The target was acyl carrier protein from Pseudomonas: MADPHSEMVIRCIVERLGLDRPPPVETRLIDLGMDSLDIVELLEDINKETGETISVKAISEGTTVSQLTALTRVQ

The starting antibody Fv, numbered sequentially along each chain, was: VH: QVQLVQSGAEVKKPGSSVKVSCKSSGGSFSSVFTSWVRQAPGQGLDWMGGIYHSNGLIAYAQKFQGRVTISADIFSNTAYMELNSLTSEDTAVYFCARKISSLPGFSLDVWGQGTTVTVSS VL: QSALTQPPAVSGTPGQRVTISCSGSDSNGVFGGVNWYQQFPGTAPKLLIYSNTKRPSVVPDRFSGSKSGTSASLAISGLQSEDEAEYYCAATDFLKPVLVFGGGTQLTVL

Predicted structure:
């Protein structure tokens, strides 16, 4: 079941990376071929949508799409 | 279409400094990141550092830390790189390169024409 | 700082498929997306491949990229004489905004 936060985060990822289809939510961001600039820009996109101030420091090598969506729910 | 125009060639003495400018023109200015890359004669590309325009964060390659200063003026759409304490090993072509917001990652898809800096006594 | 290793030279004949490798060091840096650049003498580099495998629309599809672990590869199929150039891989750490170029590979078309 998709929730608004998951759908928004996935849309930002798909648009940012030019993906053909949504990634599974357990996919690690690094496995999508993202680099440090992609992370900064993705978070800027998400922060604009949510009004949050999610920092790059909240992201690690193991961060998945689902874990990223969980960050948008905090504030 | 976005174009990057760099300042002209420079001849410098050892121990001096050089400041190269990189002005963007044409199209919408939506650069997120501007890089400075140099290339010594017959050598490869050597990343010097860059500036994230959205938040002003600056990153430097360790090799140049302490000798290079990168800055930007958003109102004139111009980025700058200043390299101090020049030696003959700094003789190179200095490029600015920019990522536009439509491509992911550190995809440097717009490059300036290069600025030749010659350091000789 | 991480390093990217490329062979200094590769060669091929027109119509062949050639590959250029790009290997990351095991410095505990984890490279994100790998980019490839083409450079002709006296000119600025041109972006060929971004995000490991993607091409800008102006780049012919005979250029392709791949990545497995810390290794990346640029493949050029249907090799043409105008492909004779220097090729650079580039990447950053997944989390650190430090860009690294490989040493470059001179492609000669025989």
């Amino acid at each position: 079941m998709a929730d608004p936060h998951s759908e928004m985060v996935i849309r930002c990822i798909v648009e940012r990376l030019g993906l053909d289809r949504p990634p599974p939510v357990e996919t690690r961001l690094i496995d999508l071929g993202m680099d440090s600039l992609d992370i900064v820009e993705l978070l800027e996109d998400i922060n604009k949508e949510t009004g949050e101030t999610i920092s790059v420091k909240a992201i690690s090598e193991g961060t998945t799409v689902s874990q990223l969506t969980a960050l948008t729910r905090v504030q | 279409q976005v174009q990057l125009v760099q300042s002209g060639a420079e001849v410098k003495k050892p121990g001096s400094s050089v400041k190269v400018s990189c002005k963007s023109s044409g199209g919408s200015f939506s650069s997120v990141f501007t890089s400075w890359v140099r290339q010594a004669p017959g050598q490869g590309l050597d990343w010097m550092g860059g500036i994230y325009h959205s938040n002003g964060l600056i990153a430097y390659a360790q090799k140049f830390q302490g000798r290079v200063t990168i800055s930007a003026d958003i109102f004139s759409n111009t980025a700058y790189m200043e390299l101090n304490s020049l030696t003959s090993e700094d003789t190179a072509v200095y490029f600015c390169a920019r990522k536009i917001s439509s491509l992911p990652g550190f995809s440097l898809d717009v490059w300036g024409q290069g600025t030749t800096v010659t350091v000789s006594s | 700082q991480s390093a990217l290793t490329q062979p200094p030279a590769v060669s091929g004949t027109p119509g062949q498929r050639v590959t250029i490798s790009c290997s990351g060091s095991d410095s505990n840096g984890v490279f994100g997306g790998v980019n490839w650049y083409q450079q002709f003498p006296g000119t600025a580099p041109k972006l060929l491949i971004y995000s490991n495998t993607k091409r800008p629309s102006v780049v012919p599809d005979r250029f392709s990229g791949s990545k497995s672990g810390t290794s990346a590869s640029l493949a050029i199929s249907g090799l043409q004489s105008e492909d004779e150039a220097e090729y650079y891989c580039a990447a950053t750490d997944f989390l650190k905004p430090v860009l690294v170029f490989g040493g470059g590979t001179q492609l000669t078309v025989l």

Everything said here about structures and binding comes from computational prediction rather than measurement.

The first variant combined heavy-chain Ile58Arg and Leu103Gln. Ile58, in CDR-H2, had no lasting contact with the target, while Leu103, in CDR-H3, grazed target Glu41. By the model, this variant was less likely to bind than the starting design. It could not be placed reliably on the target, so the cause stayed unclear.

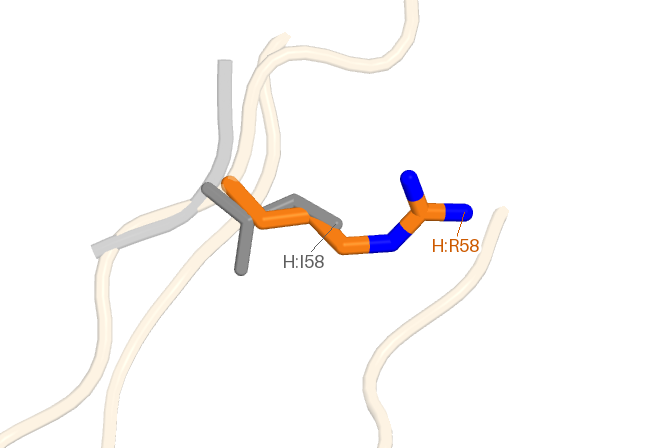
Heavy-chain Ile58Arg is overlaid on the earlier pose, old side chain gray and new orange, with no target residue (blue in these close-ups) near enough to appear. These views use one predicted model apiece and draw its polar contacts as dashes; the description keeps to bonds found in a majority of the models.

Heavy-chain Phe33Leu replaced a CDR-H1 ring that rested against target Leu37. The predicted likelihood of binding hardly moved, and the starting design remained the running best. Leucine may have preserved enough hydrophobic character, but its placement was too uncertain to tell.

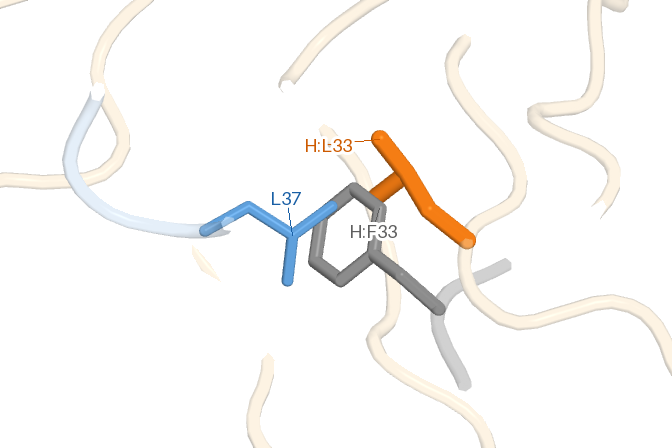
Heavy-chain Phe33Leu is shown beside target Leu37.

Next came light-chain Val30Ile and Gly32Val, both in CDR-L1. Val30 lay against target Ile30, and Gly32 skimmed target Gly33, Met34 and Asp35. The model judged the pair more likely to bind, making this the running best. The new isoleucine kept the old contact, and Val32 settled against target Asp35. Heavy-chain Tyr52 reached target Glu41, while light-chain Gly33 lost a backbone hydrogen bond to target Gly33. The added nonpolar bulk may have improved the fit.

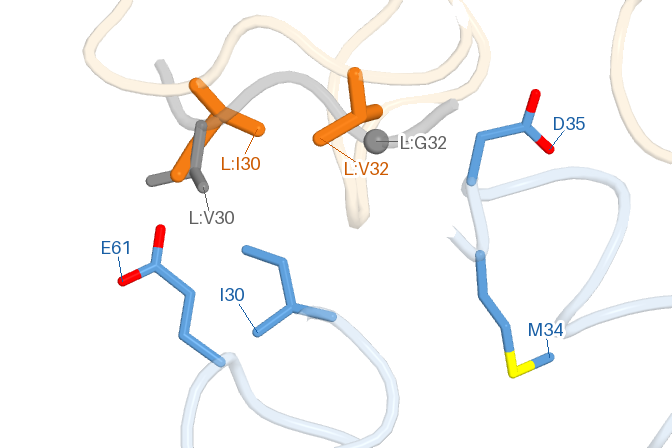
Light-chain Val30Ile and Gly32Val are shown with target Ile30, Met34, Asp35 and Glu61.

Light-chain Pro97Tyr changed a CDR-L3 residue that only brushed target Ser36. Binding became far less likely in the model, and the variant was dropped. No dependable pose emerged; perhaps the large ring could not fit there.

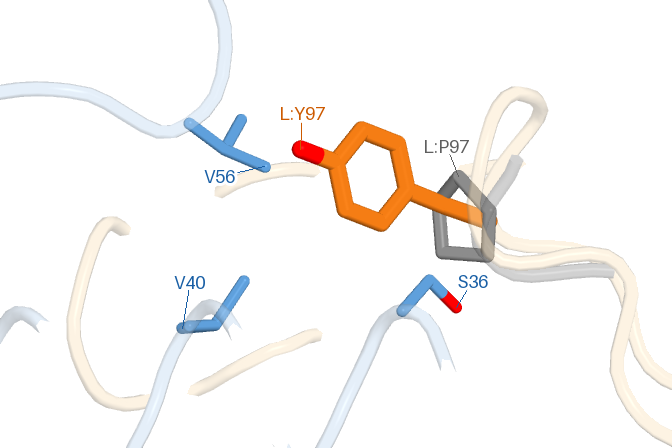
Light-chain Pro97Tyr is overlaid on the earlier pose near target Ser36, Val40 and Val56.

Heavy-chain Asn55His was then tried with light-chain Thr92His and Leu95Tyr. Asn55, in CDR-H2, hydrogen-bonded to target Glu44; in CDR-L3, Thr92 sat against target Asp35, and Leu95 against target Ile59 and Ser60. The variant was predicted to be much less likely to bind. Three new rings may have crowded the interface, but without a trustworthy pose none could be singled out.

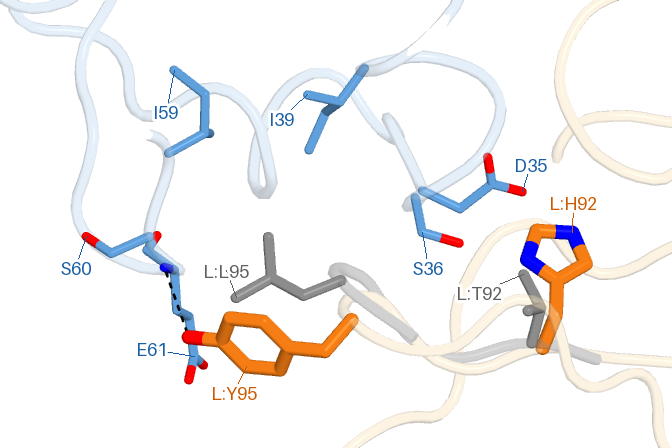
Light-chain Thr92His and Leu95Tyr are shown with target Asp35, Ser36, Ile59 and Ser60.

Light-chain Pro97Ile returned to the proline at the edge of target Ser36. The model found this variant more likely to bind, and it became the running best. Ile97 reached target Leu37, joining the heavy-chain phenylalanines around that side chain. A branched aliphatic residue apparently supplied useful hydrophobic contact without the bulk of tyrosine.

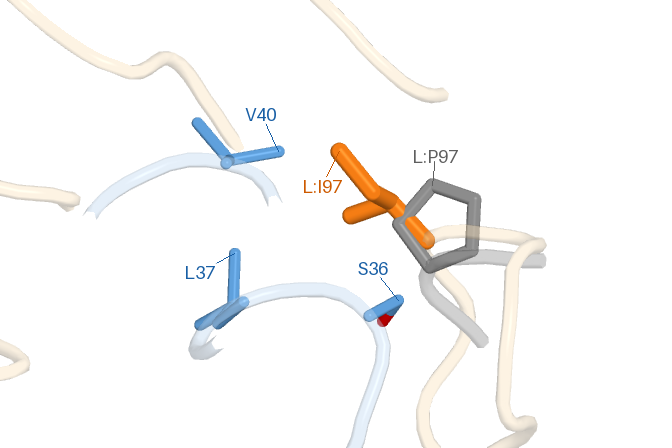
Light-chain Pro97Ile is shown with target Ser36, Leu37 and Val40.

The following variant carried heavy-chain Phe106Val with light-chain Val32Glu and Phe94Tyr. Phe106, in CDR-H3, touched target Leu37 and hydrogen-bonded through its backbone to target Asp35, which Val32 also contacted. Phe94, in CDR-L3, nestled among target Leu29, Ile30, Met34, Ile39 and Glu61. Modelled chances of binding fell sharply. Val106 kept Leu37 but lost the hydrogen bond, and Glu32 made only glancing contact, plausibly repelled by Asp35. Tyr94 retained its neighbours and added hydrogen bonds to the target backbone at Ile30 and Ser60, which did not rescue the combination.

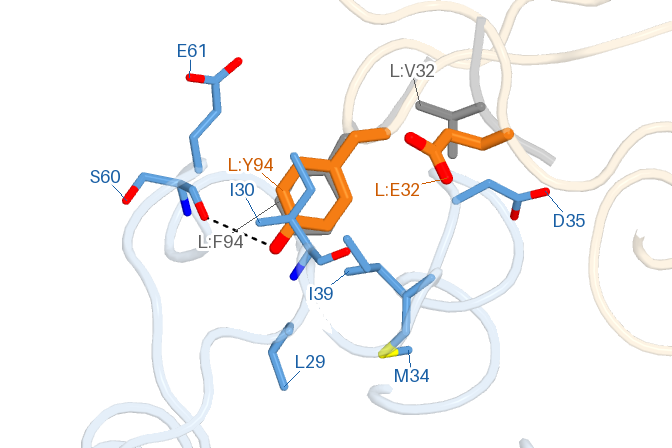
Light-chain Phe94Tyr and Val32Glu are shown with target Leu29, Ile30, Met34, Asp35, Ile39, Ser60 and Glu61.

Heavy-chain Val32Tyr and Ile58Arg were combined with light-chain Ile30Val, at positions that then had no persistent target contact. The result was far less likely to bind, by the model. Its pose was unresolved, and the contacts offered no explanation, although Ile58Arg had now appeared in two setbacks.

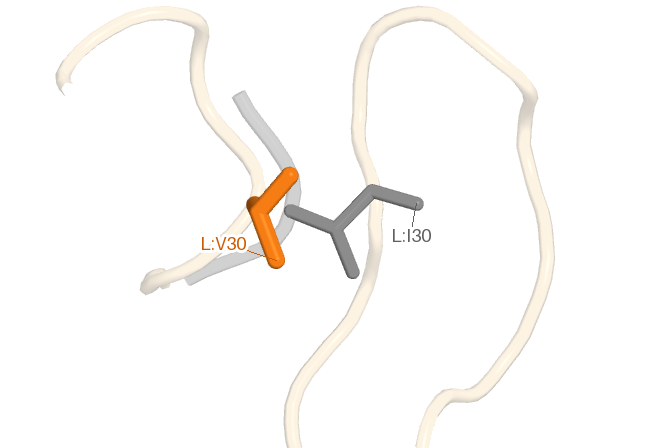
Light-chain Ile30Val is overlaid on the earlier pose, with no target residue close enough to draw.

Another variant joined heavy-chain Phe33Tyr and Ser101Tyr to light-chain Leu95Tyr. Phe33 contacted target Leu37, Ser101 in CDR-H3 had a backbone hydrogen bond with target Arg16, and Leu95 leaned on target Ile59 and Ser60. The model rated binding much less likely. Tyr33 still met Leu37, but Tyr101 lost touch with the target, and Tyr95 gave up Ile59 while hydrogen-bonding to the backbone of target Glu61. Light-chain Asp93 also lost its backbone bond to target Ser36. Any of these changes could have contributed.

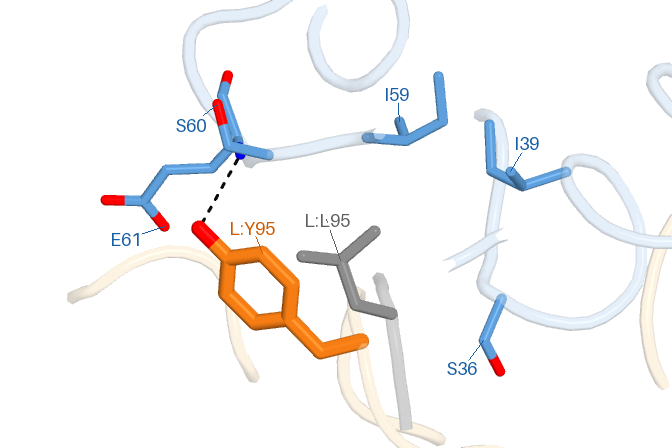
Light-chain Leu95Tyr is shown with target Ser36, Ile39, Ile59, Ser60 and Glu61.

Heavy-chain Asn55Val altered a residue that by now only skirted target Val40 and Glu44. This variant came out more likely to bind in the model and took over as the running best. Val55 lay against Glu44, and light-chain Ile97 added contact with target Ser36. Heavy-chain Ser54 lost its hydrogen bond to Glu44, and heavy-chain Lys99 lost close packing with target Leu37 and Glu41. Covering the glutamate's nonpolar stem may have been worth more than an exposed hydrogen bond.

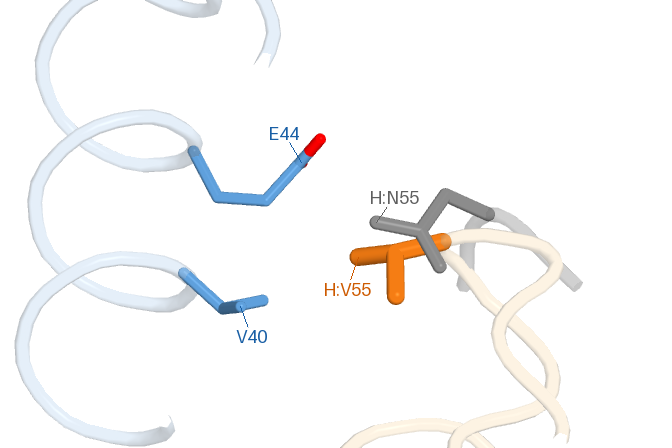
Heavy-chain Asn55Val is shown with target Val40 and Glu44.

Light-chain Phe94Val shortened the side chain surrounded by target Leu29, Ile30, Met34, Ile39, Ile59 and Glu61. By the model, it was less likely to bind. Val94 preserved the backbone hydrogen bond with target Ser36 but, of those neighbours, reached only Ile30. Light-chain Leu95 picked up Glu61, yet the largely hydrophobic pocket was probably left underfilled.

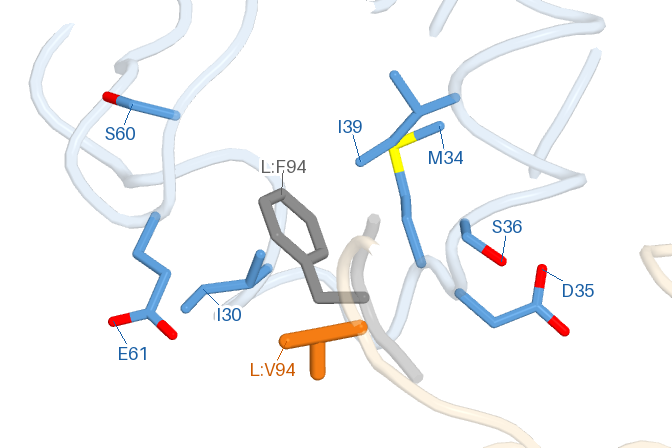
Light-chain Phe94Val is shown with target Ile30, Met34, Ser36, Ile39 and Glu61.

Heavy-chain Leu57Tyr was paired with light-chain Leu95Met. Leu57, in CDR-H2, touched target Val40, and Leu95 touched target Ile59 and Ser60. Together they lowered the predicted likelihood of binding. Met95 kept both contacts, whereas Tyr57 held none, and heavy-chain Val55 took up Val40. That suggested the tyrosine was the poorer fit, though neither mutation was tested alone.

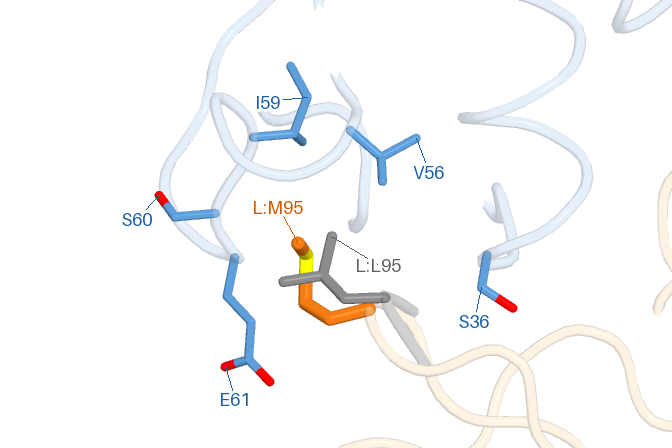
Light-chain Leu95Met is shown with target Ser36, Val56, Ile59, Ser60 and Glu61.

Heavy-chain Phe33Leu and Phe106Thr came with light-chain Lys96Gly. Both phenylalanines flanked target Leu37; the backbone of Phe106 bonded to target Asp35, and that of Lys96, in CDR-L3, to target Ser36. The model considered this variant far less likely to bind and could not settle on its position. Removing both rings may have uncovered Leu37, while glycine may have loosened the loop.

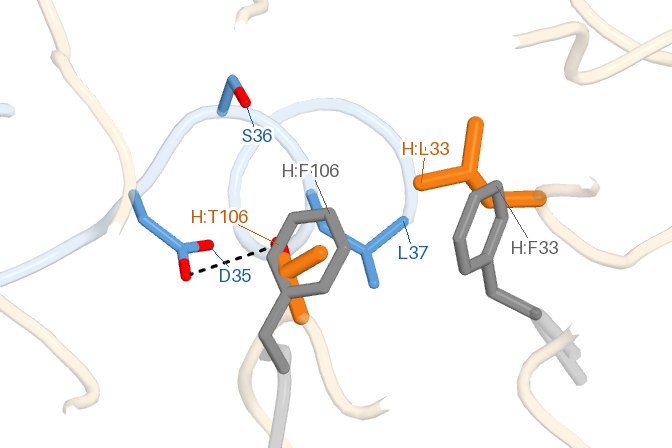
Heavy-chain Phe33Leu and Phe106Thr are shown with target Asp35, Ser36 and Leu37.

Heavy-chain Val55Ile was then combined with light-chain Asp93Glu and Ile97Thr. Val55 contacted target Glu44, Asp93 shared a backbone hydrogen bond with target Ser36, and Ile97 covered target Ser36 and Leu37. Binding was predicted to be much less likely. Ile55 kept Glu44 and Glu93 still bonded to Ser36, but Thr97 no longer reached Leu37. Light-chain Phe94 lost target Leu29 and Met34, and heavy-chain Tyr52 lost target Val40. Despite new CDR-L1 contacts, the hydrophobic centre seemed to have loosened.

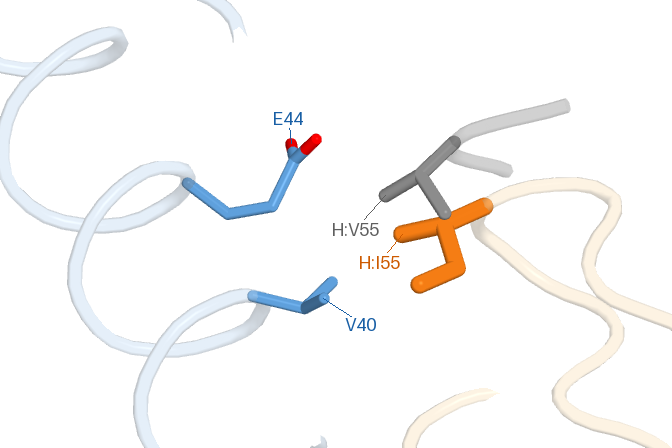
Heavy-chain Val55Ile is shown with target Val40 and Glu44.

Heavy-chain Phe33Tyr, on its own, added a hydroxyl to the ring beside target Leu37. It made the design far less likely to bind, by the model. Tyr33 still touched Leu37, and heavy-chain Tyr52 and Lys99 joined it there, while heavy-chain Ser54 regained its bond to target Glu44. However, light-chain Ile97 lost Leu37 and heavy-chain Val55 lost Glu44. Since leucine had been roughly neutral earlier, the polar hydroxyl or its extra length was the likely problem.

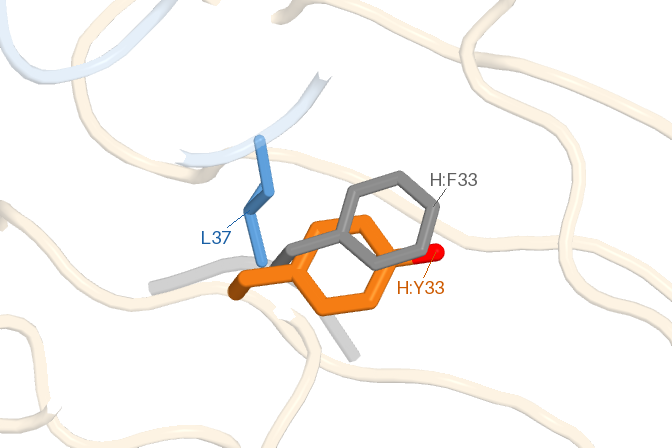
Heavy-chain Phe33Tyr is shown beside target Leu37.

The next variant introduced light-chain Gly33Asn, Thr92Ser and Lys96Ile. Gly33 had no regular partner, Thr92 lay against target Asp35, and Lys96 bonded through its backbone to target Ser36. The model deemed it more likely to bind, and it became the running best. Asn33 and Ser92 both touched and hydrogen-bonded to Asp35, Ile96 preserved the backbone bond, and light-chain Val32 gained target Gly33. Small neutral donors plausibly suited the carboxylate, although the three mutations could not be credited separately.

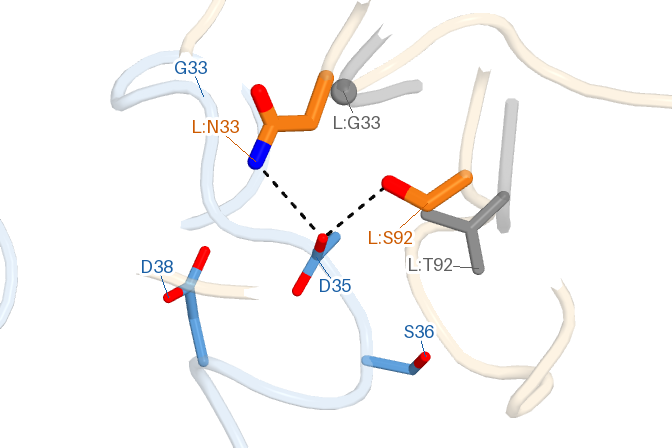
Light-chain Gly33Asn and Thr92Ser are shown with target Gly33, Asp35, Ser36 and Asp38.

Light-chain Ile30Val restored the original residue where isoleucine now only grazed target Ile30 and Glu61. The variant was about as likely to bind, by the model, and was not kept. Valine made the same faint contacts, hinting that Gly32Val had mattered more in the earlier pair.

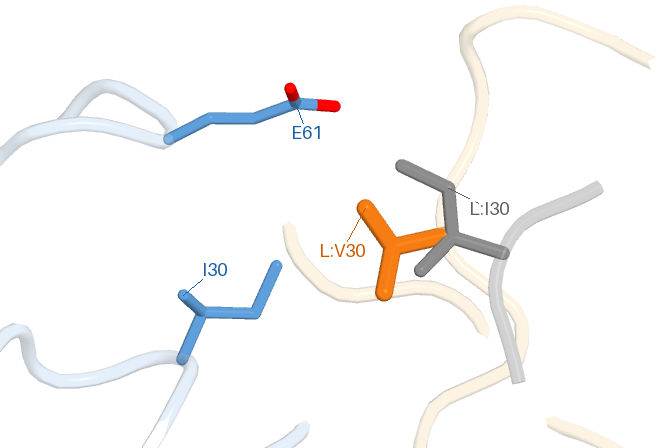
Light-chain Ile30Val is shown with target Ile30 and Glu61.

Heavy-chain Lys99Arg exchanged a CDR-H3 residue that formed a salt bridge with target Glu41 while lying near the like charge of target Arg16. The modelled likelihood of binding was essentially unchanged, and lysine stayed. Arginine reproduced both interactions, presumably leaving their balance intact.

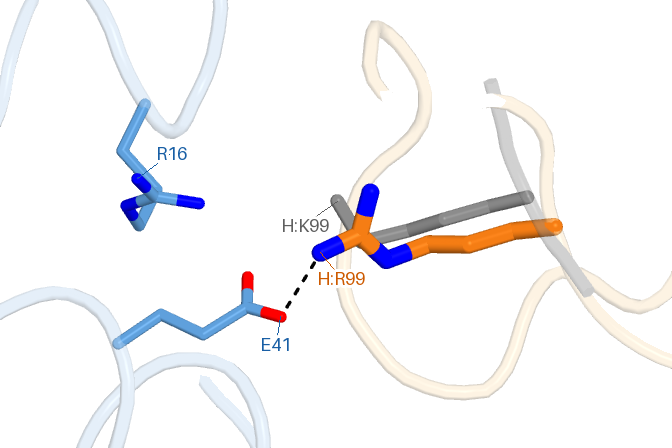
Heavy-chain Lys99Arg is shown with target Arg16 and Glu41.

The best design overall carried heavy-chain Asn55Val and light-chain Val30Ile, Gly32Val, Gly33Asn, Thr92Ser, Lys96Ile and Pro97Ile. By the model, it was far more likely to bind than the starting design, and its interface was predicted with confidence.

Its sequence was: VH: QVQLVQSGAEVKKPGSSVKVSCKSSGGSFSSVFTSWVRQAPGQGLDWMGGIYHSVGLIAYAQKFQGRVTISADIFSNTAYMELNSLTSEDTAVYFCARKISSLPGFSLDVWGQGTTVTVSS VL: QSALTQPPAVSGTPGQRVTISCSGSDSNGIFVNVNWYQQFPGTAPKLLIYSNTKRPSVVPDRFSGSKSGTSASLAISGLQSEDEAEYYCAASDFLIIVLVFGGGTQLTVL

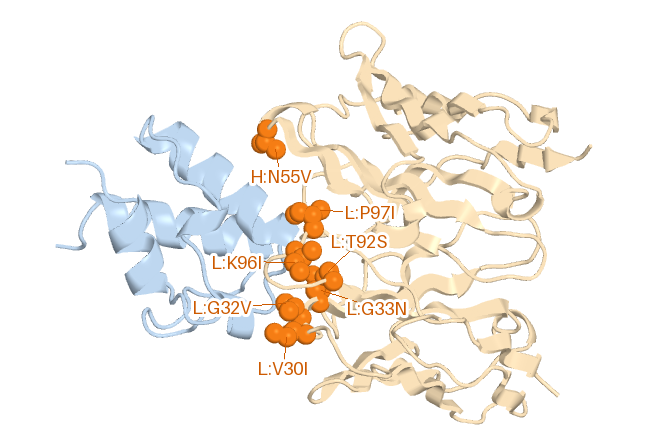
The final complex is shown with the target pale blue, the binder pale orange and the side chains that differ from the start as orange spheres.

Taken together, the predictions favored hydrophobic cover for target Leu37, from heavy-chain Phe33 and Phe106 and light-chain Ile97, and a large ring at light-chain 94 for the pocket lined by target Leu29, Ile30, Met34, Ile39 and Ile59. Around target Asp35, the favored design had small neutral donors at light-chain 33 and 92, with valine at 32. CDR-L3 backbone bonds held target Ser36, and CDR-H3 backbone bonds held target Asp35 and Asp38. At the edges, light-chain Leu95 covered target Ile59 and Ser60, heavy-chain Val55 suited target Glu44, and either lysine or arginine at heavy-chain 99 paired with target Glu41.

The predictions argued most clearly against tyrosine at heavy-chain 33 or light-chain 97, and against shrinking light-chain Phe94. More tentatively, because these came only in combinations, they disfavored an acid beside target Asp35, tyrosine at light-chain 95, arginine at heavy-chain 58 and loss of the ring at heavy-chain 106.